# Side-chain swaps in a nanobody designed against a DNA polymerase V subunit

The surface covered by this nanobody (VHH) consisted of a patch of β-strands and two loops, one bearing adjacent leucines and the other rich in proline and phenylalanine. It belonged to the autoproteolytic subunit of translesion error-prone DNA polymerase V from Hyphomicrobiales, possibly represented here by a single domain. All structures and effects on binding are a model's predictions and were never measured.

Target sequence: MQVLNVTIGLPTPIPILARSVRAGFPSPADNFIEDEIDLQRLLIANRPATFLVRVAGDSMLLAKLYDGDIAVVDRSLKPRNGDVVVVDVDGERSFKVWRRQGPRVTLHFANPRFPEFQLSPDAVIEVWGVVSGSVNPRRRSE

Starting nanobody: QVQLQESGGGLVQAGGSLRLSCAASGNTDIIWAMGWYRQAPGKEREFVAAISRSGNTEYADSVKGRFTISRDNAKNTVYLQMNSLKPEDTAVYYCASVGLGYWGQGTQVTVSS

Residues are numbered sequentially along each chain, without an antibody numbering scheme. In the starting model, CDR1 lay over the target's strands, including V97, R99, Q101 and H108. CDR2 met the target's leucine loop (L61 to K64), while CDR3, part of CDR2 and framework residues Y37 and F47 gathered around its proline-rich loop (F109 to F117). Each mutant was made from, and compared with, the best design at that point, called the template. Swapped positions always refer to the nanobody.

## CDR2 and CDR3 at the two target loops

The first mutant combined E to Q at position 58 with V to G at position 98. E58 had rested against target L61 and L62, and V98 against target P112. The pair was predicted to be strongly deleterious, and no reliable binding pose emerged. Glycine may have left a gap beside the proline, although the lost charge at position 58 could also have mattered.

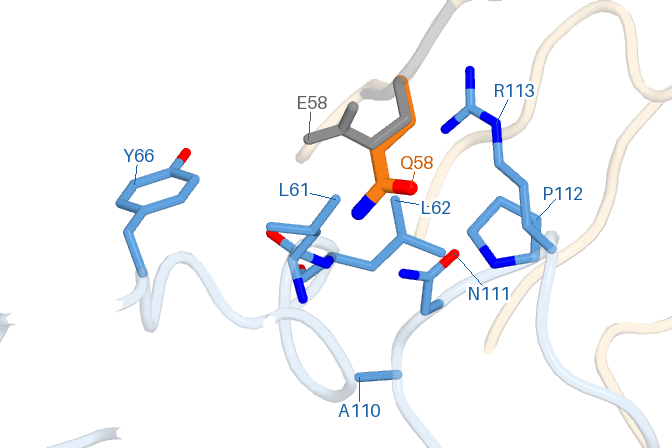
E to Q at position 58, overlaid on the template's pose near target L61, L62 and R113, with the old side chain gray, the new one orange and target residues blue. These views use one predicted model apiece and draw its polar contacts as dashes; a bond that most other predictions lack is treated as absent in the text.

Next came E to D at position 58, beside the same leucines, and L to I at position 100, where leucine lay against target H108. This mutant was predicted to be beneficial and became the template. D58 formed a salt bridge with target R113, I100 still met H108, and nanobody G99 gained a backbone hydrogen bond to that histidine. Nanobody W32 and A50 lost contact with target F109 and L62, respectively. The shorter acid plausibly placed its charge better, but the two swaps were not tested separately.

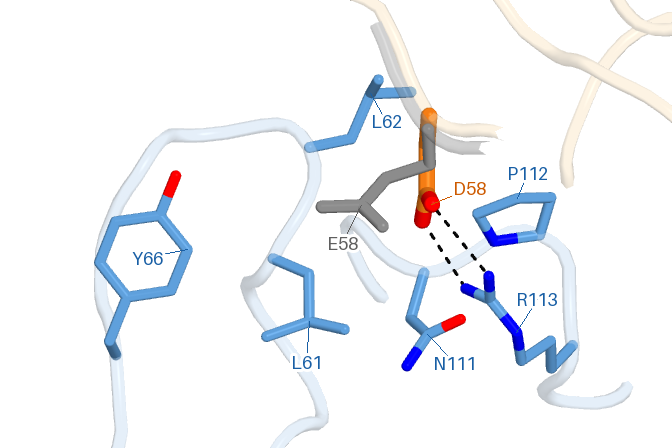
E to D at position 58, with target L61, L62 and R113.

A to P at position 50 replaced a small residue in contact with target P112. The prediction was strongly deleterious, with no dependable placement of the nanobody. Proline lacks a backbone amide hydrogen and adds a rigid ring, which may have distorted a closely fitting site.

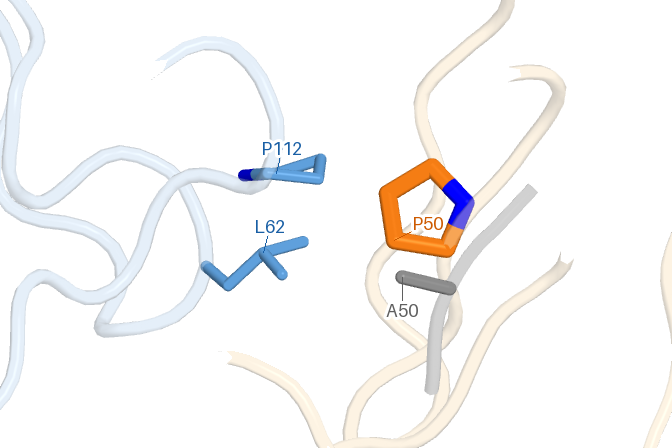
A to P at position 50, with target L62 and P112.

T to I at position 57 was paired with G to Y at position 101. The old residues had only grazed target L62 and E116, respectively. Together the swaps were predicted to be beneficial, and both were carried forward. I57 remained marginal, whereas Y101 hydrogen-bonded to the backbone of target P112 and F114 and lay along P115 and E116. Nanobody Y37 gained packing against P112, and the G99 hydrogen bond disappeared. Tyrosine, offering both a broad ring and a hydroxyl, was the likelier contributor, though it was not isolated.

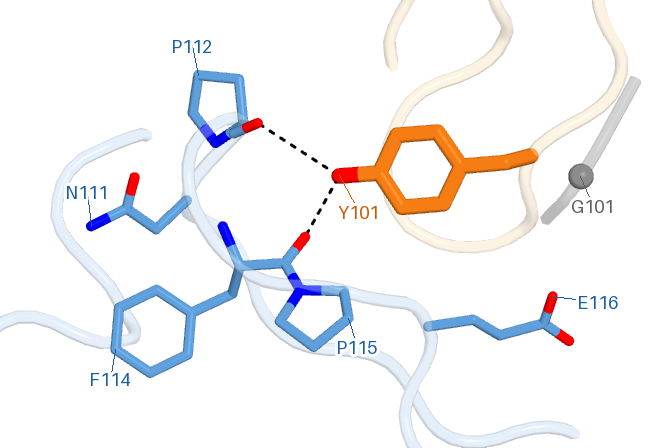
G to Y at position 101, with target P112, F114, P115 and E116.

N to Y at position 56 removed an asparagine that hydrogen-bonded to the backbone of target L62 and touched L62 and K64. This single swap was predicted to be strongly deleterious, leaving the pose uncertain. A large ring probably could not reproduce the short polar contact made by the amide.

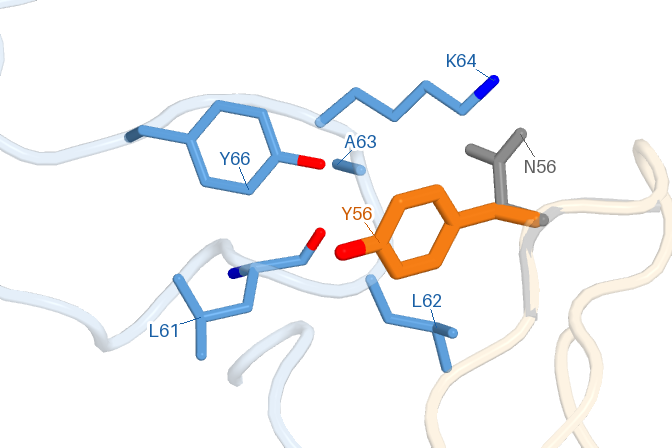
N to Y at position 56, overlaid on the template's pose near target L62, A63 and K64.

## CDR1 on the strands, and residues facing the loops

Another mutant carried N to L at position 27 and A to L at position 50. N27 had hydrogen-bonded to target Q101, and A50 had touched target P112. The combination was predicted to be strongly deleterious and gave no credible complex. Leucine could not supply the side-chain hydrogen bond at position 27 and may have been too large at position 50.

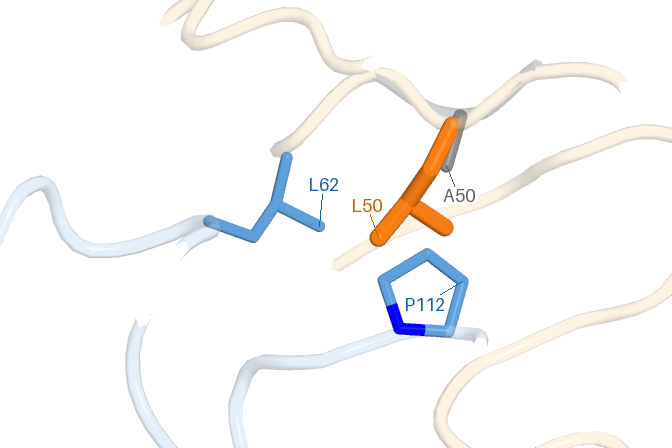
A to L at position 50, overlaid on the template's pose near target L62 and P112.

Two aromatic residues were then exchanged, W to Y at position 32 and Y to W at position 101. W32 had spanned target L62, G82, V97, H108 and A110, while Y101 had bonded to the backbone of the proline-rich loop. A strongly deleterious effect was predicted. Y32 gained contact with target R99 and a hydrogen bond to the F109 backbone but no longer reached L62 or G82. W101 kept only the packing against target E116, and nanobody Y37 lost its packing against P112. The rings were apparently not interchangeable, one site favoring tryptophan's breadth or the other tyrosine's hydroxyl.

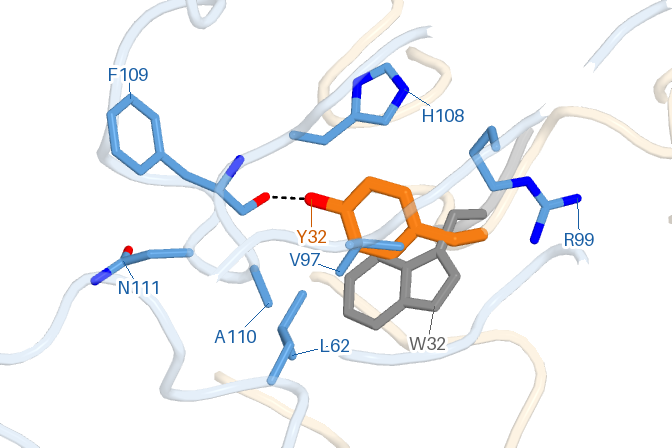
W to Y at position 32, with target L62, V97, R99, H108 and F109.

D to E at position 29 accompanied G to S at position 99. D29 had made a backbone hydrogen bond with target R99, and G99 had lightly brushed target H108, F109, E116 and F117. The mutant was predicted to be strongly deleterious, and its pose could not be trusted. The earlier contacts offered no clear explanation, although even serine may have crowded the glycine's site.

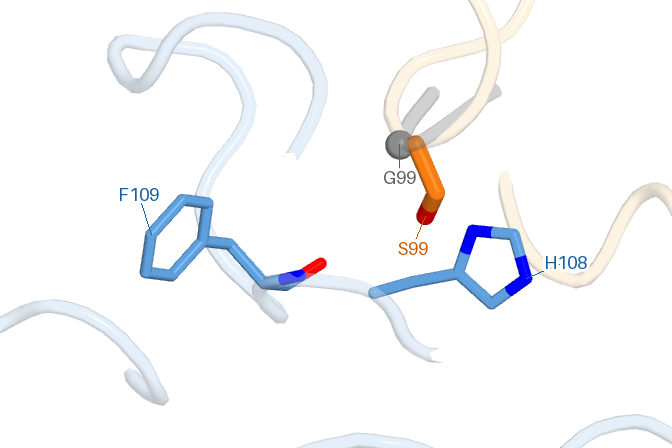
G to S at position 99, with target H108 and F109.

N to G at position 27 and V to L at position 98 altered residues that had bonded to target Q101 and leaned on target P112, respectively. These swaps were predicted to be strongly deleterious, with no convincing pose. Either the missing amide or leucine's different branching could have been responsible.

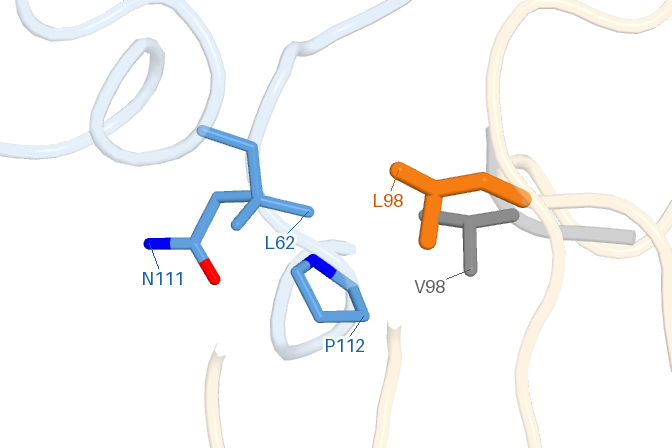
V to L at position 98, with target L62, N111 and P112.

I to E at position 31, a residue only skimming target R99, was combined with D to W at position 58, the salt-bridge partner of target R113. The predicted effect was strongly deleterious, and the nanobody was not reliably docked. Replacing a small acid with a bulky neutral ring was a plausible cause, and an acid near R99 evidently did not rescue the mutant.

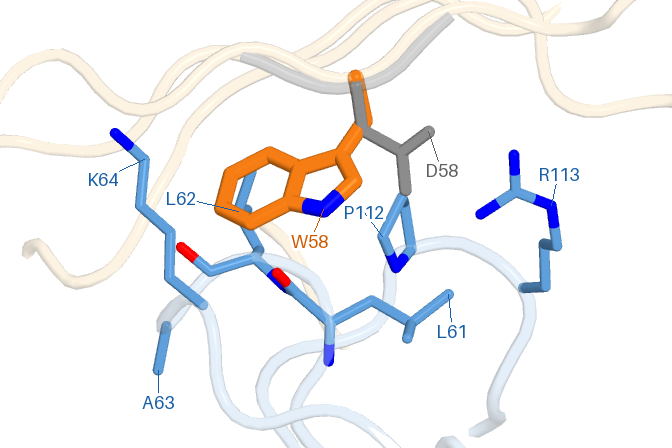
D to W at position 58, overlaid on the template's pose near target L61, L62 and R113.

The following mutant joined D to L at position 29 with Y to E at position 101. D29 had bonded to target R99, and Y101 had engaged target P112, F114, P115 and E116. It was predicted to be strongly deleterious and yielded no well-defined pose. Glutamate lacked the ring and hydroxyl and may have been repelled by E116, although the leucine's share was unknown.

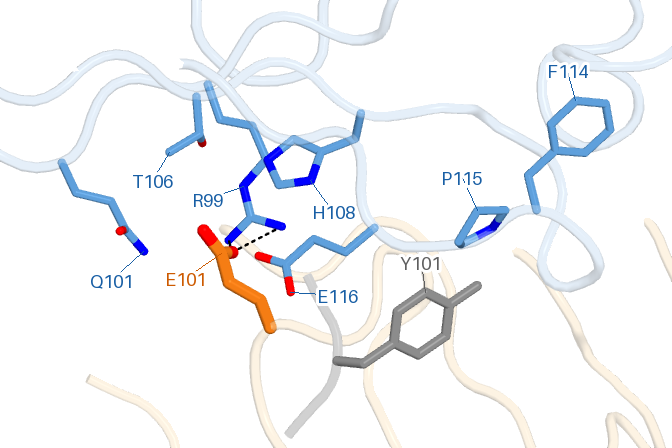
Y to E at position 101, with target F114, P115 and E116.

## CDR3 and CDR2 around the proline and the leucines

V to I at position 98 enlarged a side chain resting on target P112. This swap alone was predicted to be beneficial and entered the template. I98 kept the proline contact, nanobody A50 regained target L62, and Y101 added a backbone hydrogen bond with target E116. Isoleucine retains valine's β-branching while adding a carbon, so it may have filled the site better and settled its neighbors. Neither glycine nor leucine, tried earlier in double mutants, had that shape.

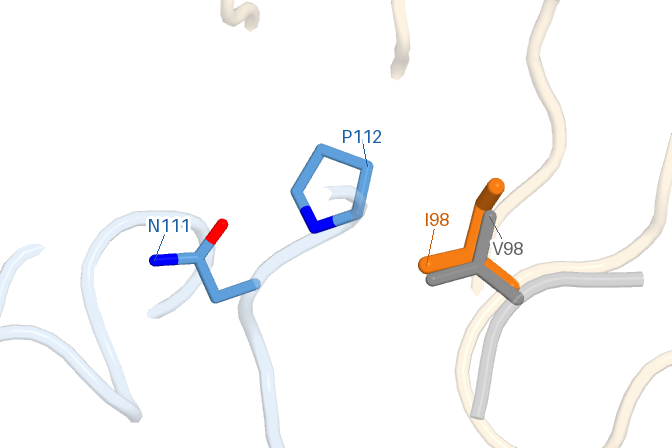
V to I at position 98, with target N111 and P112.

I to L at position 100 and Y to G at position 101 restored two starting residues. I100 had contacted target H108 and E116, and Y101 had bonded to target P112, F114 and E116. The reversion was predicted to be strongly deleterious. L100 retained only H108, and G101 made just glancing contacts. Nanobody G99 recovered its hydrogen bond, but W32 lost its packing against target G82 and H108 and a hydrogen bond to the G82 backbone. Losing the tyrosine probably loosened the interface, with a possible contribution from position 100.

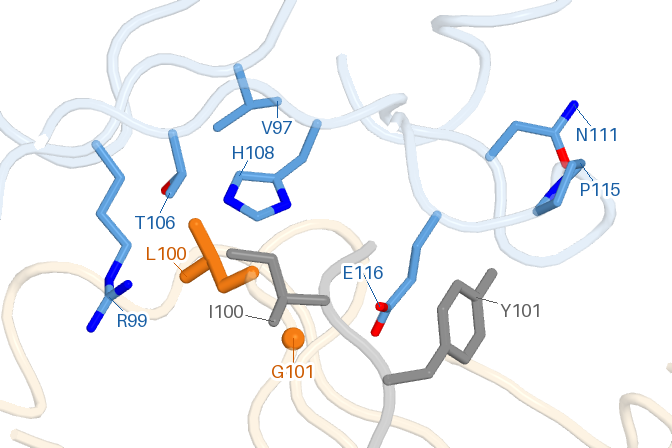
I to L at position 100 and Y to G at position 101, with target H108, P115 and E116.

A to Y at position 50 was made together with N to D at position 56. A50 had sat against target L62 and P112, and N56 had bonded to the L62 backbone and touched K64. The outcome was predicted to be strongly deleterious, without a trustworthy pose. Tyrosine likely overfilled the alanine's site, and aspartate cannot donate a side-chain hydrogen bond as asparagine can.

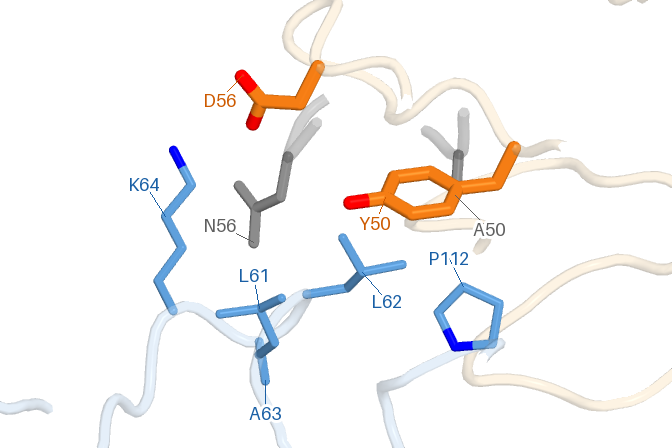
A to Y at position 50 and N to D at position 56, with target L62, K64 and P112.

N to D at position 56, against target L62 and K64, was also paired with I to L at position 100, against target H108 and E116. This too was predicted to be strongly deleterious, and the pose was unresolved. Leucine had been compatible with a pose in other designs, which cast suspicion on aspartate and suggested that a charge near K64 could not replace the amide.

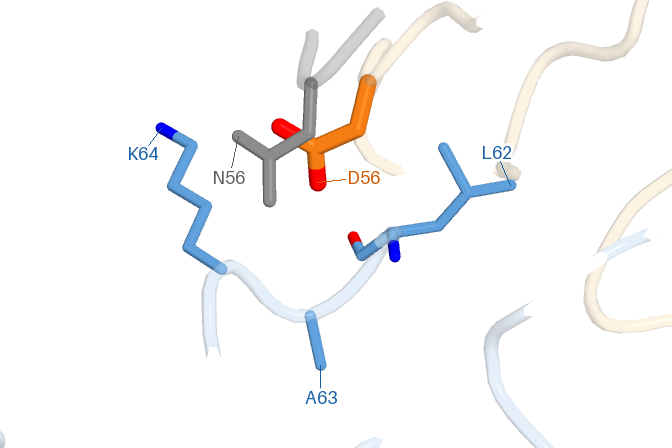
N to D at position 56, with target L62, A63 and K64.

## The strand patch and the target's arginines

One mutant had I to G at position 30 and D to V at position 58. I30 had lain across target R99 and Q101, and D58 had paired with target R113. The prediction was strongly deleterious. G30 only brushed the target, and V58 met L61 and L62 in place of the salt bridge. Nanobody W32, Y37 and F47 lost packing against target H108, P112 and R113, respectively. New contacts from nanobody D29, I98 and G99 apparently could not offset these losses.

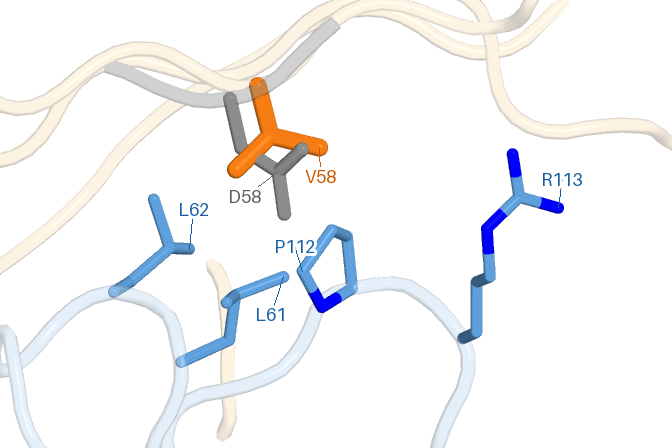
D to V at position 58, with target L61, L62 and R113.

D to N at position 29, bonded to target R99, was combined with I to S at position 100, which touched target H108 and E116. The pair was predicted to be strongly deleterious. N29 preserved the backbone hydrogen bond, but S100 lost H108 and scarcely reached E116. Nanobody W32 gained target R99 while losing A63 and the bond to G82, I30 lost R99, and nanobody R53 came close to that like-charged arginine. Reduced hydrophobic cover, or the missing acid near R99, may have been the cause.

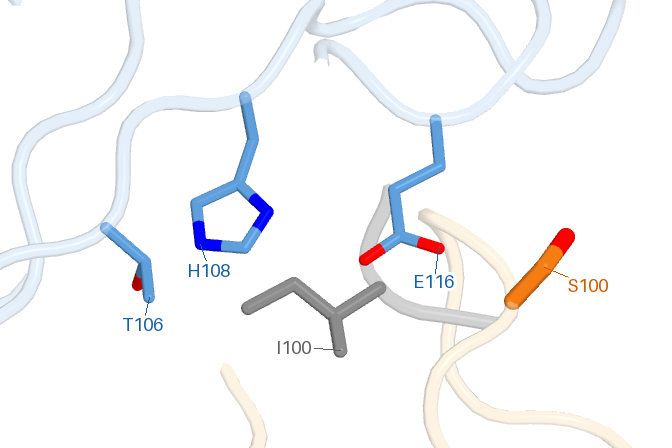
I to S at position 100, with target T106, H108 and E116.

I to T at position 30 and G to F at position 99 changed residues that had covered target R99 and Q101 and lightly touched target H108, F109, E116 and F117, respectively. This mutant was predicted to be strongly deleterious, with no reliable pose. As with serine, there may have been no room for a side chain at position 99, though threonine also offered less nonpolar surface at position 30.

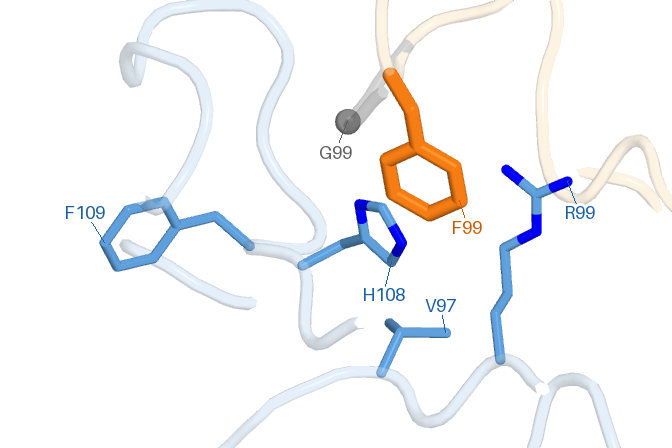
G to F at position 99, with target V97, R99, H108 and F109.

## The interface as a whole

The best design was the template carrying T to I at position 57, E to D at position 58, V to I at position 98, L to I at position 100 and G to Y at position 101. It was predicted to be a large improvement on the start, with a confidently modelled interface.

Final nanobody: QVQLQESGGGLVQAGGSLRLSCAASGNTDIIWAMGWYRQAPGKEREFVAAISRSGNIDYADSVKGRFTISRDNAKNTVYLQMNSLKPEDTAVYYCASIGIYYWGQGTQVTVSS

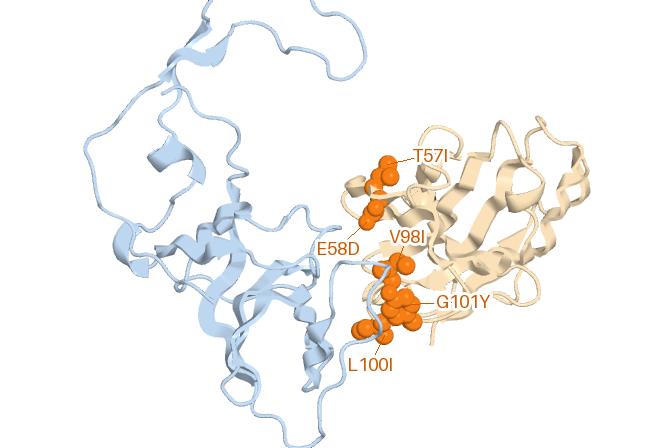
The final complex, with the target pale blue, the nanobody pale orange and side chains that differ from the start as orange spheres.

The predictions favored a binder that enclosed the target's proline-rich loop, with Y37, F47, a small A50 and a β-branched I98 around target P112. They also favored a short acid at position 58 for target R113, and tyrosine at position 101 to bond to that loop's backbone. At the leucine loop, the preferred residue at position 56 was asparagine, with its compact neutral amide. Over the strands, the predictions favored the broad ring of W32 and hydrophobic side chains at positions 30 and 100, with D29 near target R99.

The changes to avoid were proline or bulk at position 50, tyrosine or aspartate at position 56, loss of the acid at position 58, any side chain at position 99 and loss of the tyrosine at position 101. Only the preferences at positions 50, 56 and 98 had support from single swaps, so the others remained inferences from paired swaps and modelled contacts.